# Reshaping a minibinder for a HicB antitoxin

The starting design was a 70-residue helical minibinder, modelled against a type II toxin-antitoxin system HicB family antitoxin from Micromonosporaceae.

Target: MSTKTYKVIVTREENAWLADVPELDGTHTYARSLPALDQSVREVIAMVEDLPDGAESGLRISYEYHTGNPALDEAAAQLRALRDRVRLDEQRIAQQTAELAKEMVSRHALSVRDAAALIGVAPQRISQVAPRKSTLAGVRLRRARDIPSGSISAAKTPTSAVKVAKNPKSSANLEVPRESGRRR

Starting binder: MEELRRAAEALKEFIRYYPGSPGFREVLRELQREFWGNFFEISKAERREFYKEHPEEFREFSEAWREARR

This is the structural model for those sequences.
Amino acid sequence: MSTKTYKVIVTREENAWLADVPELDGTHTYARSLPALDQSVREVIAMVEDLPDGAESGLRISYEYHTGNPALDEAAAQLRALRDRVRLDEQRIAQQTAELAKEMVSRHALSVRDAAALIGVAPQRISQVAPRKSTLAGVRLRRARDIPSGSISAAKTPTSAVKVAKNPKSSANLEVPRESGRRR
Amino acid sequence: MEELRRAAEALKEFIRYYPGSPGFREVLRELQREFWGNFFEISKAERREFYKEHPEEFREFSEAWREARR
Repeated sequence: MSTKTYKVIVTREENAWLADVPELDGTHTYARSLPALDQSVREVIAMVEDLPDGAESGLRISYEYHTGNPALDEAAAQLRALRDRVRLDEQRIAQQTAELAKEMVSRHALSVRDAAALIGVAPQRISQVAPRKSTLAGVRLRRARDIPSGSISAAKTPTSAVKVAKNPKSSANLEVPRESGRRR
Repeated sequence: MEELRRAAEALKEFIRYYPGSPGFREVLRELQREFWGNFFEISKAERREFYKEHPEEFREFSEAWREARR
């Protein structure tokens, strides 16, 4: 589900930071630090949009910073963009890994070890995203991991991204005859 | 709340009656800092109520700041 992302322009003013939300009338604020400014921006947007109490923590915000030094601003923005790109690529790799692993194991009868070698991950990862025997017909296998609000987890793909496969509880007891269904 | 109302009235009066005055941007910045400082000293429920009573003032303040920042 896609939520609107608010652009927020932040300007350094002596020992404080002022924020403006150009897409919304009546929406600017200030704080003495950037973490405090983020809180103030979220509250002001929620007031202007008349959002329920507590909804401001889930707002998606794209900050553009102006410190007074354009070269510094550009370098920082480029580094943030690079970190976002890596994070998005890691999310895409995790999604494609899960999809391909499921296909290899369920449709092409590849072993977990062989699928892992073909994709380039540990076999344990294949077992997590492509459970061998599944009676999960009612489970939503397409659930993508949601990262709450704009947090920068640039270095990791949380393993919870693959828990989409985990919907089985003690599936060790649950048996259908393997696909042994067969051939026939 | 009393201080917030005074800060809002001072800011509103300045924007309406002194546009283009010498030092307008610097005075506007100081009045804005005073307004926001008072605004965040009251409770969150009071802030929502103040905004609901004064939505046009928030628009006026934001527009004046956007113009002065340019």

The binder's helix 2 laid W36 against target H28, T29, Y30 and V44. Helix 3 presented basic side chains to target E43, D53 and E56, while helix 4 reached target L18, D20 and the loop around G26. All structures and binding effects here are computed estimates, not yet confirmed by experiment.

Each variant was built on the incumbent, the best design so far. Mutations always refer to the binder.

## Variant 1

F39→L, F61→W and W65→P came together. F39 had rested on target M47, F61 had grazed target H28, and W65 had covered target E13, L18 and H28. The variant was predicted to be a far worse binder than the incumbent. No reliable placement emerged; proline may have disrupted helix 4, although its effect was not isolated.

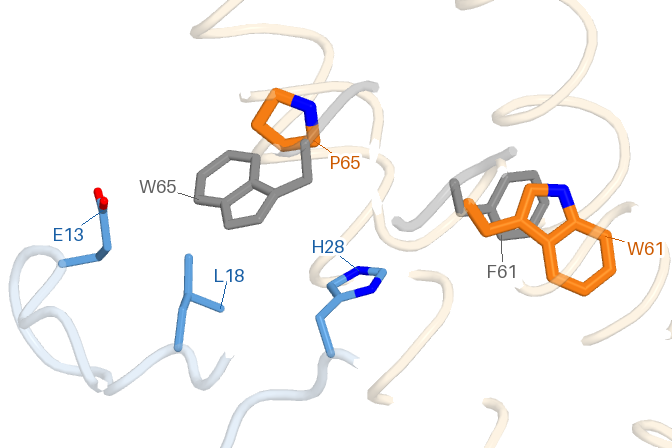
W65→P and F61→W overlaid on the earlier pose near target E13, L18 and H28, with old side chains gray, new ones orange and target residues blue. Only one of the repeated predictions is pictured each time, with dashes for its possible hydrogen bonds; the text follows the consensus of the predictions, so the two can differ.

## Variant 2

F40→L, F61→D and R66→K altered F40's contact with target S40, the peripheral F61, and R66's bonds to target D20 and V21. The resulting binder was modelled as much looser than the incumbent. Its position was uncertain, leaving the cause unresolved.

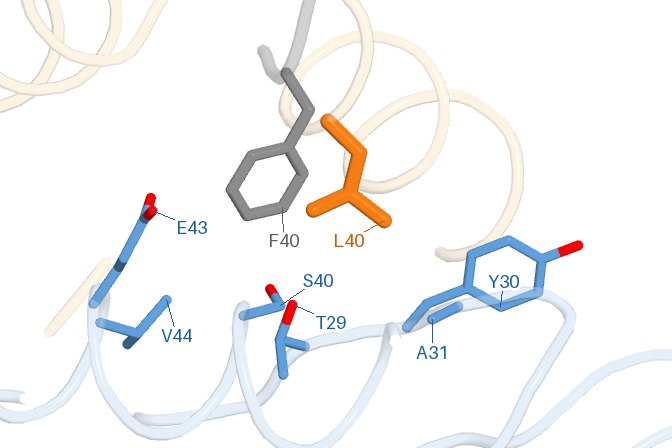
F40→L beside target T29, S40, E43 and V44.

## Variant 3

R33→M replaced an arginine bonded to target E13 and E14, and F40→W enlarged the ring against target S40. The pair seemed favorable to predicted binding and entered the incumbent. M33 met target Y30, while W40 hydrogen-bonded to target T29 and spread across target S40, E43 and V44. Broader packing plausibly outweighed the lost salt bridge.

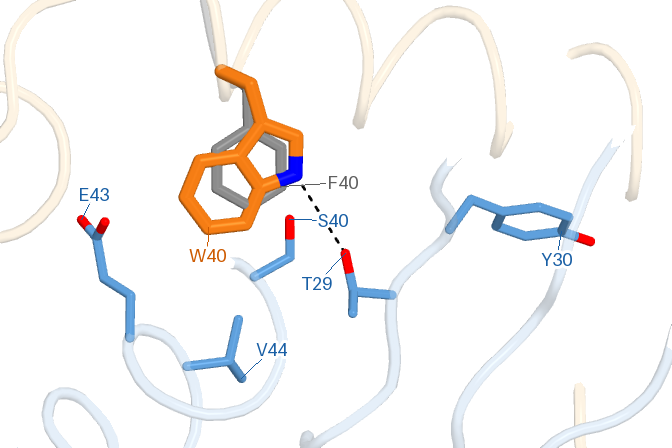
F40→W beside target T29, S40, E43 and V44.

## Variant 4

K44→E and R48→Q changed residues that formed salt bridges, K44 with target D53 and E56, and R48 with target D50. By the prediction, they probably left the binder holding far less tightly. E44 faced like charges on target E43 and E56, and Q48 made only glancing contact, suggesting that repulsion had replaced attraction.

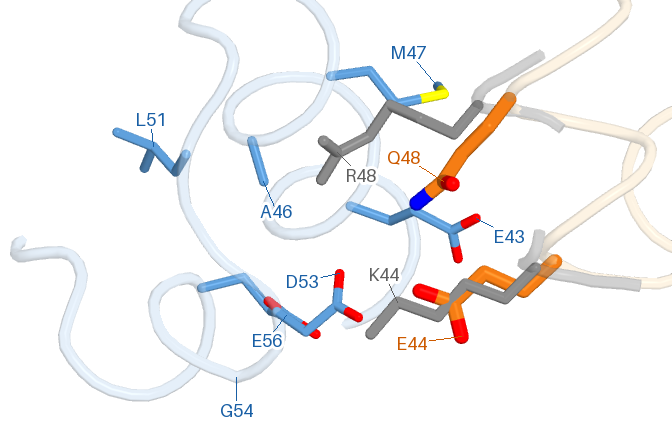
K44→E and R48→Q near target E43, M47, D53 and E56.

## Variant 5

S62→T and W65→Q replaced a serine against target G26 and a tryptophan against target E13 and L18. In computed binding, this was an improvement, and both were kept. T62 hydrogen-bonded to target H28 and the backbone of target G26 and T27. Q65 lay against target L18 and H28 and bonded to target Y30. Modest polar side chains apparently suited this surface.

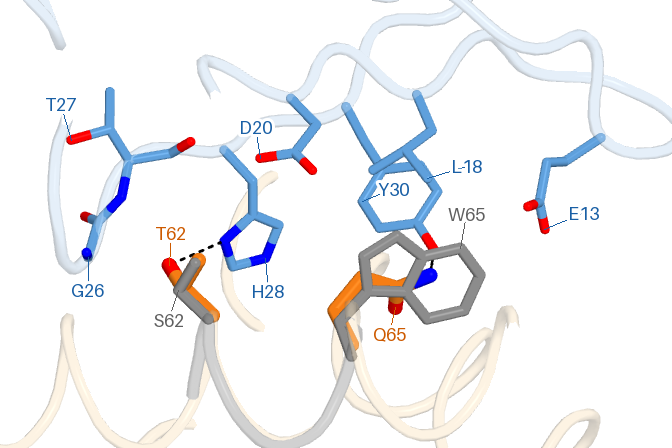
S62→T and W65→Q among target L18, G26, T27, H28 and Y30.

## Variant 6

Y51→V and R59→S shortened side chains touching target M47 and V48, and target D25 and G26, respectively. The change seemed to hurt predicted binding badly. No dependable pose was found; perhaps the shorter residues could not reach their partners.

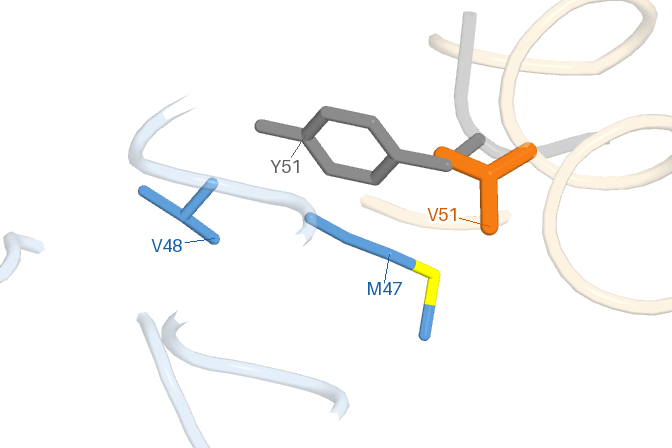
Y51→V beside target M47 and V48.

## Variant 7

K44→Y, R48→I and R69→T removed three positive charges, the first two paired with the target's acidic patch around D53 and the third with target E13. This variant was a far poorer predicted binder than the incumbent. Y44 hydrogen-bonded to target D53 and I48 touched target M47, but T69 had no stable partner. Neutral contacts apparently could not replace the salt bridges.

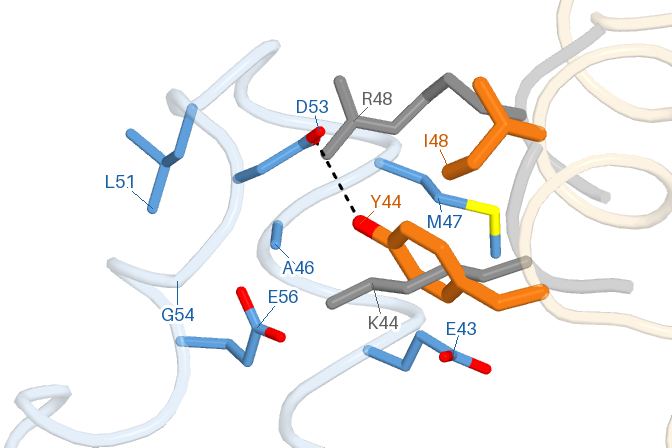
K44→Y and R48→I near target E43, M47 and D53.

## Variant 8

R29→F, Y51→H and H54→N were evaluated next. R29 had leaned on target E14 and Y30, Y51 on target M47 and V48, and H54 lacked a steady contact. The result was modelled as a tighter binder and became the incumbent. F29 extended its contacts to target E13 and A16, H51 retained the tyrosine's partners, and N54 remained free. Wider packing by F29 was a plausible, unproven explanation.

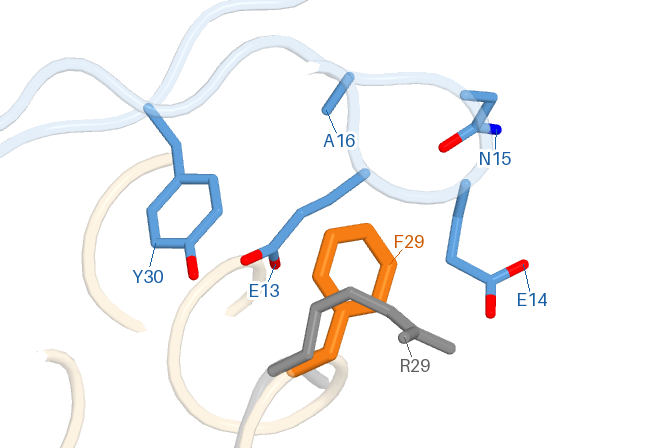
R29→F against target E13, E14, A16 and Y30.

## Variant 9

F29→L and F39→Q replaced that new ring and the one on target M47. Placed in the incumbent, they appeared strongly unfavorable to computed binding. No trustworthy complex emerged, so lost aromatic packing was only a possible cause.

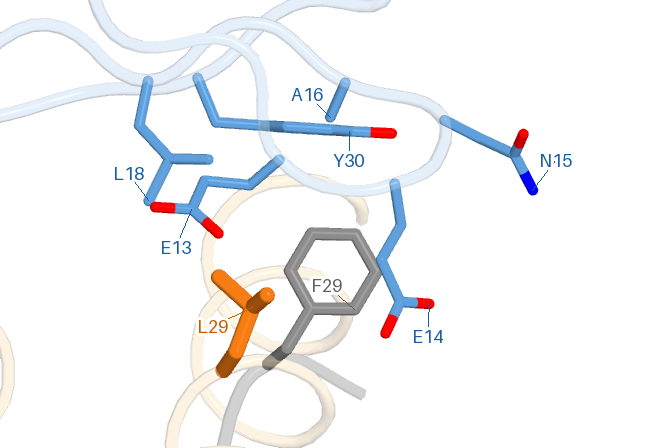
F29→L near target E13, E14, A16 and Y30.

## Variant 10

W40→Y exchanged the indole bonded to target T29, and H51→Y restored tyrosine beside target M47 and V48. The pair probably loosened binding, according to the prediction. Y51 kept the same partners, whereas Y40 retained only target S40, pointing to position 40 as the likelier cause.

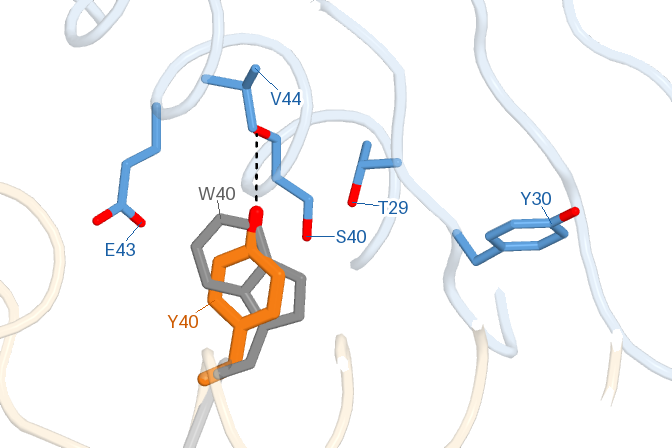
W40→Y beside target T29, S40, E43 and V44.

## Variant 11

W36→Y and R66→N changed the tryptophan spanning target H28 to Y30 and V44, and the arginine bonded to target D20, V21 and L24. For predicted binding, this was a large step backward. The pose was unresolved; either smaller residue might have forfeited several interactions.

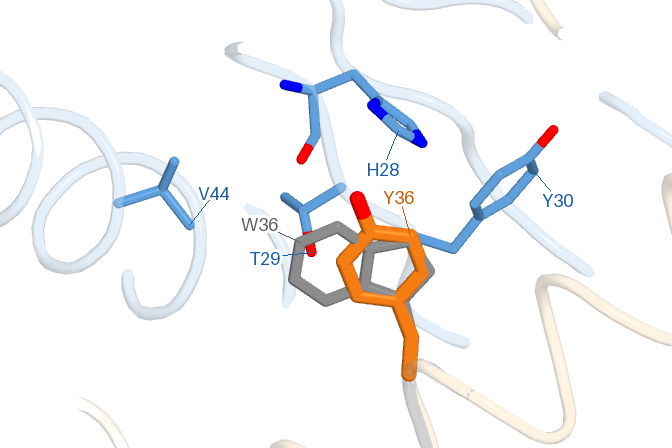
W36→Y overlaid on the earlier pose near target H28, T29, Y30 and V44.

## Variant 12

R47→I and R48→H replaced arginines that engaged target E43 and the backbone of target L51, respectively. The change seemed to harm modelled binding greatly. No convincing arrangement emerged, though reduced positive charge beside an acidic surface could explain the loss.

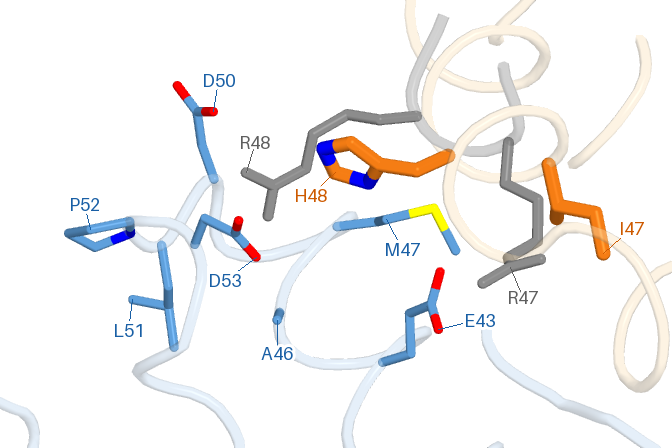
R47→I and R48→H overlaid on the earlier pose near target E43, M47 and L51.

## Variant 13

F29→Y, K44→N and R66→A affected contacts around target A16, D53 and D20, respectively. The variant was expected to bind far worse than the incumbent. It had no reliable pose, and the added hydroxyl could not be judged separately from the two lost charges.

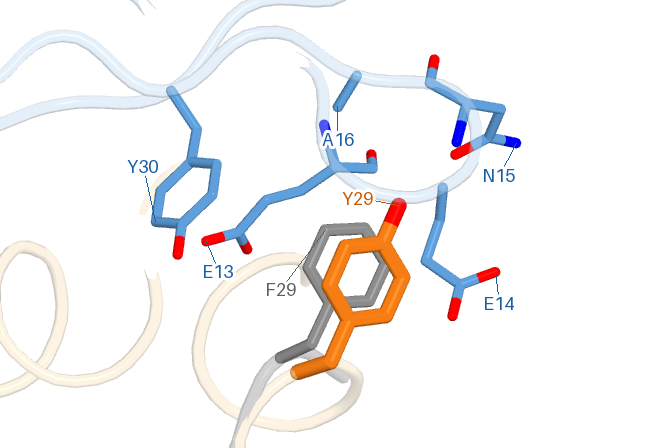
F29→Y overlaid on the earlier pose near target E13, E14, A16 and Y30.

## Variant 14

Q32→H, A45→R and T62→S were combined. Q32 had contacted target H28 and Y30, A45 had no regular partner, and T62 had bonded to target G26, T27 and H28. The resulting binder was computed to be looser than the incumbent. H32 preserved its predecessor's contacts and R45 stayed unengaged, but S62 lacked the hydrogen bonds. Threonine's methyl group may have helped orient its hydroxyl.

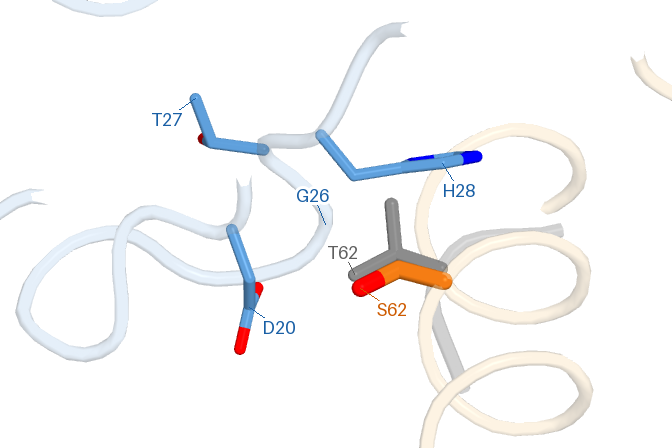
T62→S beside target G26, T27 and H28.

## Variant 15

K44→R and T62→H enlarged the lysine at the target's acidic patch and the threonine beside target G26. Together they seemed unfavorable to predicted binding. Yet R44 added a salt bridge to target E43, and H62 a hydrogen bond to target D20. Binder W36 and Q65 each lost an interaction with target H28, hinting that extra bulk disturbed neighboring contacts.

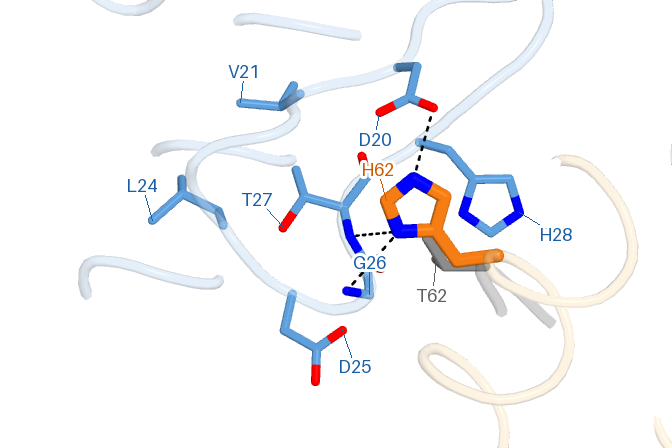
T62→H among target D20, G26, T27 and H28.

## Variant 16

Q32→R, F39→L and R59→L altered a hydrogen bond to target H28, packing against target M47 and a salt bridge with target D25, respectively. In the prediction, they probably left the binder attached much less tightly. Without a credible pose, the contacts offered no explanation.

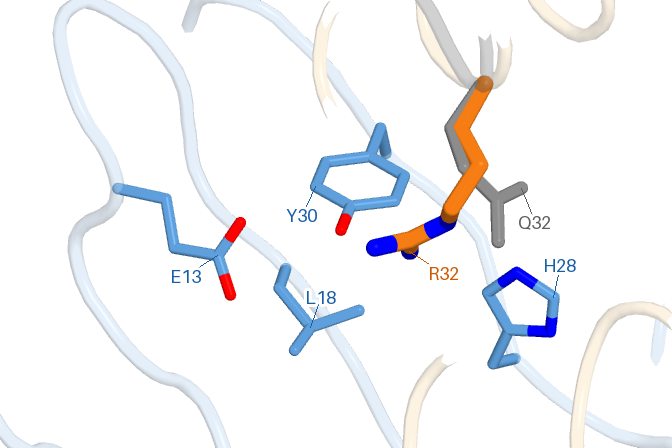
Q32→R overlaid on the earlier pose near target H28 and Y30.

## The final design and what the target favors

Variant 8 was the best overall, with far better predicted binding than the start. It carried R29→F, R33→M, F40→W, Y51→H, H54→N, S62→T and W65→Q.

Final binder: MEELRRAAEALKEFIRYYPGSPGFREVLFELQMEFWGNFWEISKAERREFHKENPEEFREFTEAQREARR

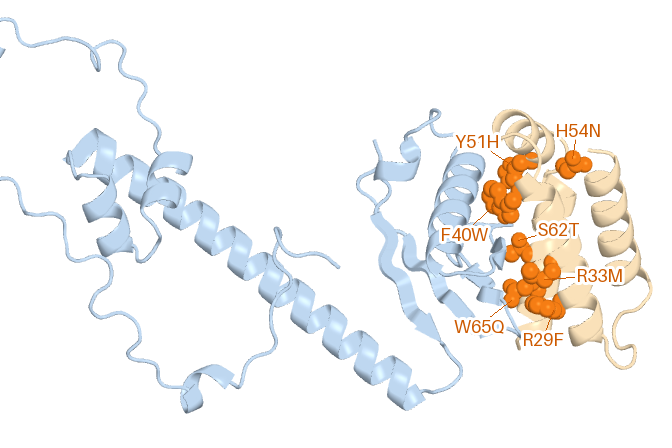
The final complex, with the target pale blue, the binder pale orange and side chains differing from the start as orange spheres.

The predictions favored a broad, largely aromatic face on the binder's helix 2: F29 and M33 over target A16 and Y30, tryptophans at 36 and 40 combining packing with hydrogen bonds, and F39 against target M47. On helix 3 they favored a ring at 51 and positive charges at 44, 47 and 48, facing the target's acidic patch. On helix 4 they favored polar T62 and Q65 near target H28, flanked by arginines at 59, 66 and 69.

Because mutations came in groups, these individual preferences remain inferences. The computed results argued against removing or reversing those positive charges, shrinking the aromatic residues of helix 2, introducing proline into helix 4, or assuming that a larger side chain with more contacts must improve predicted binding.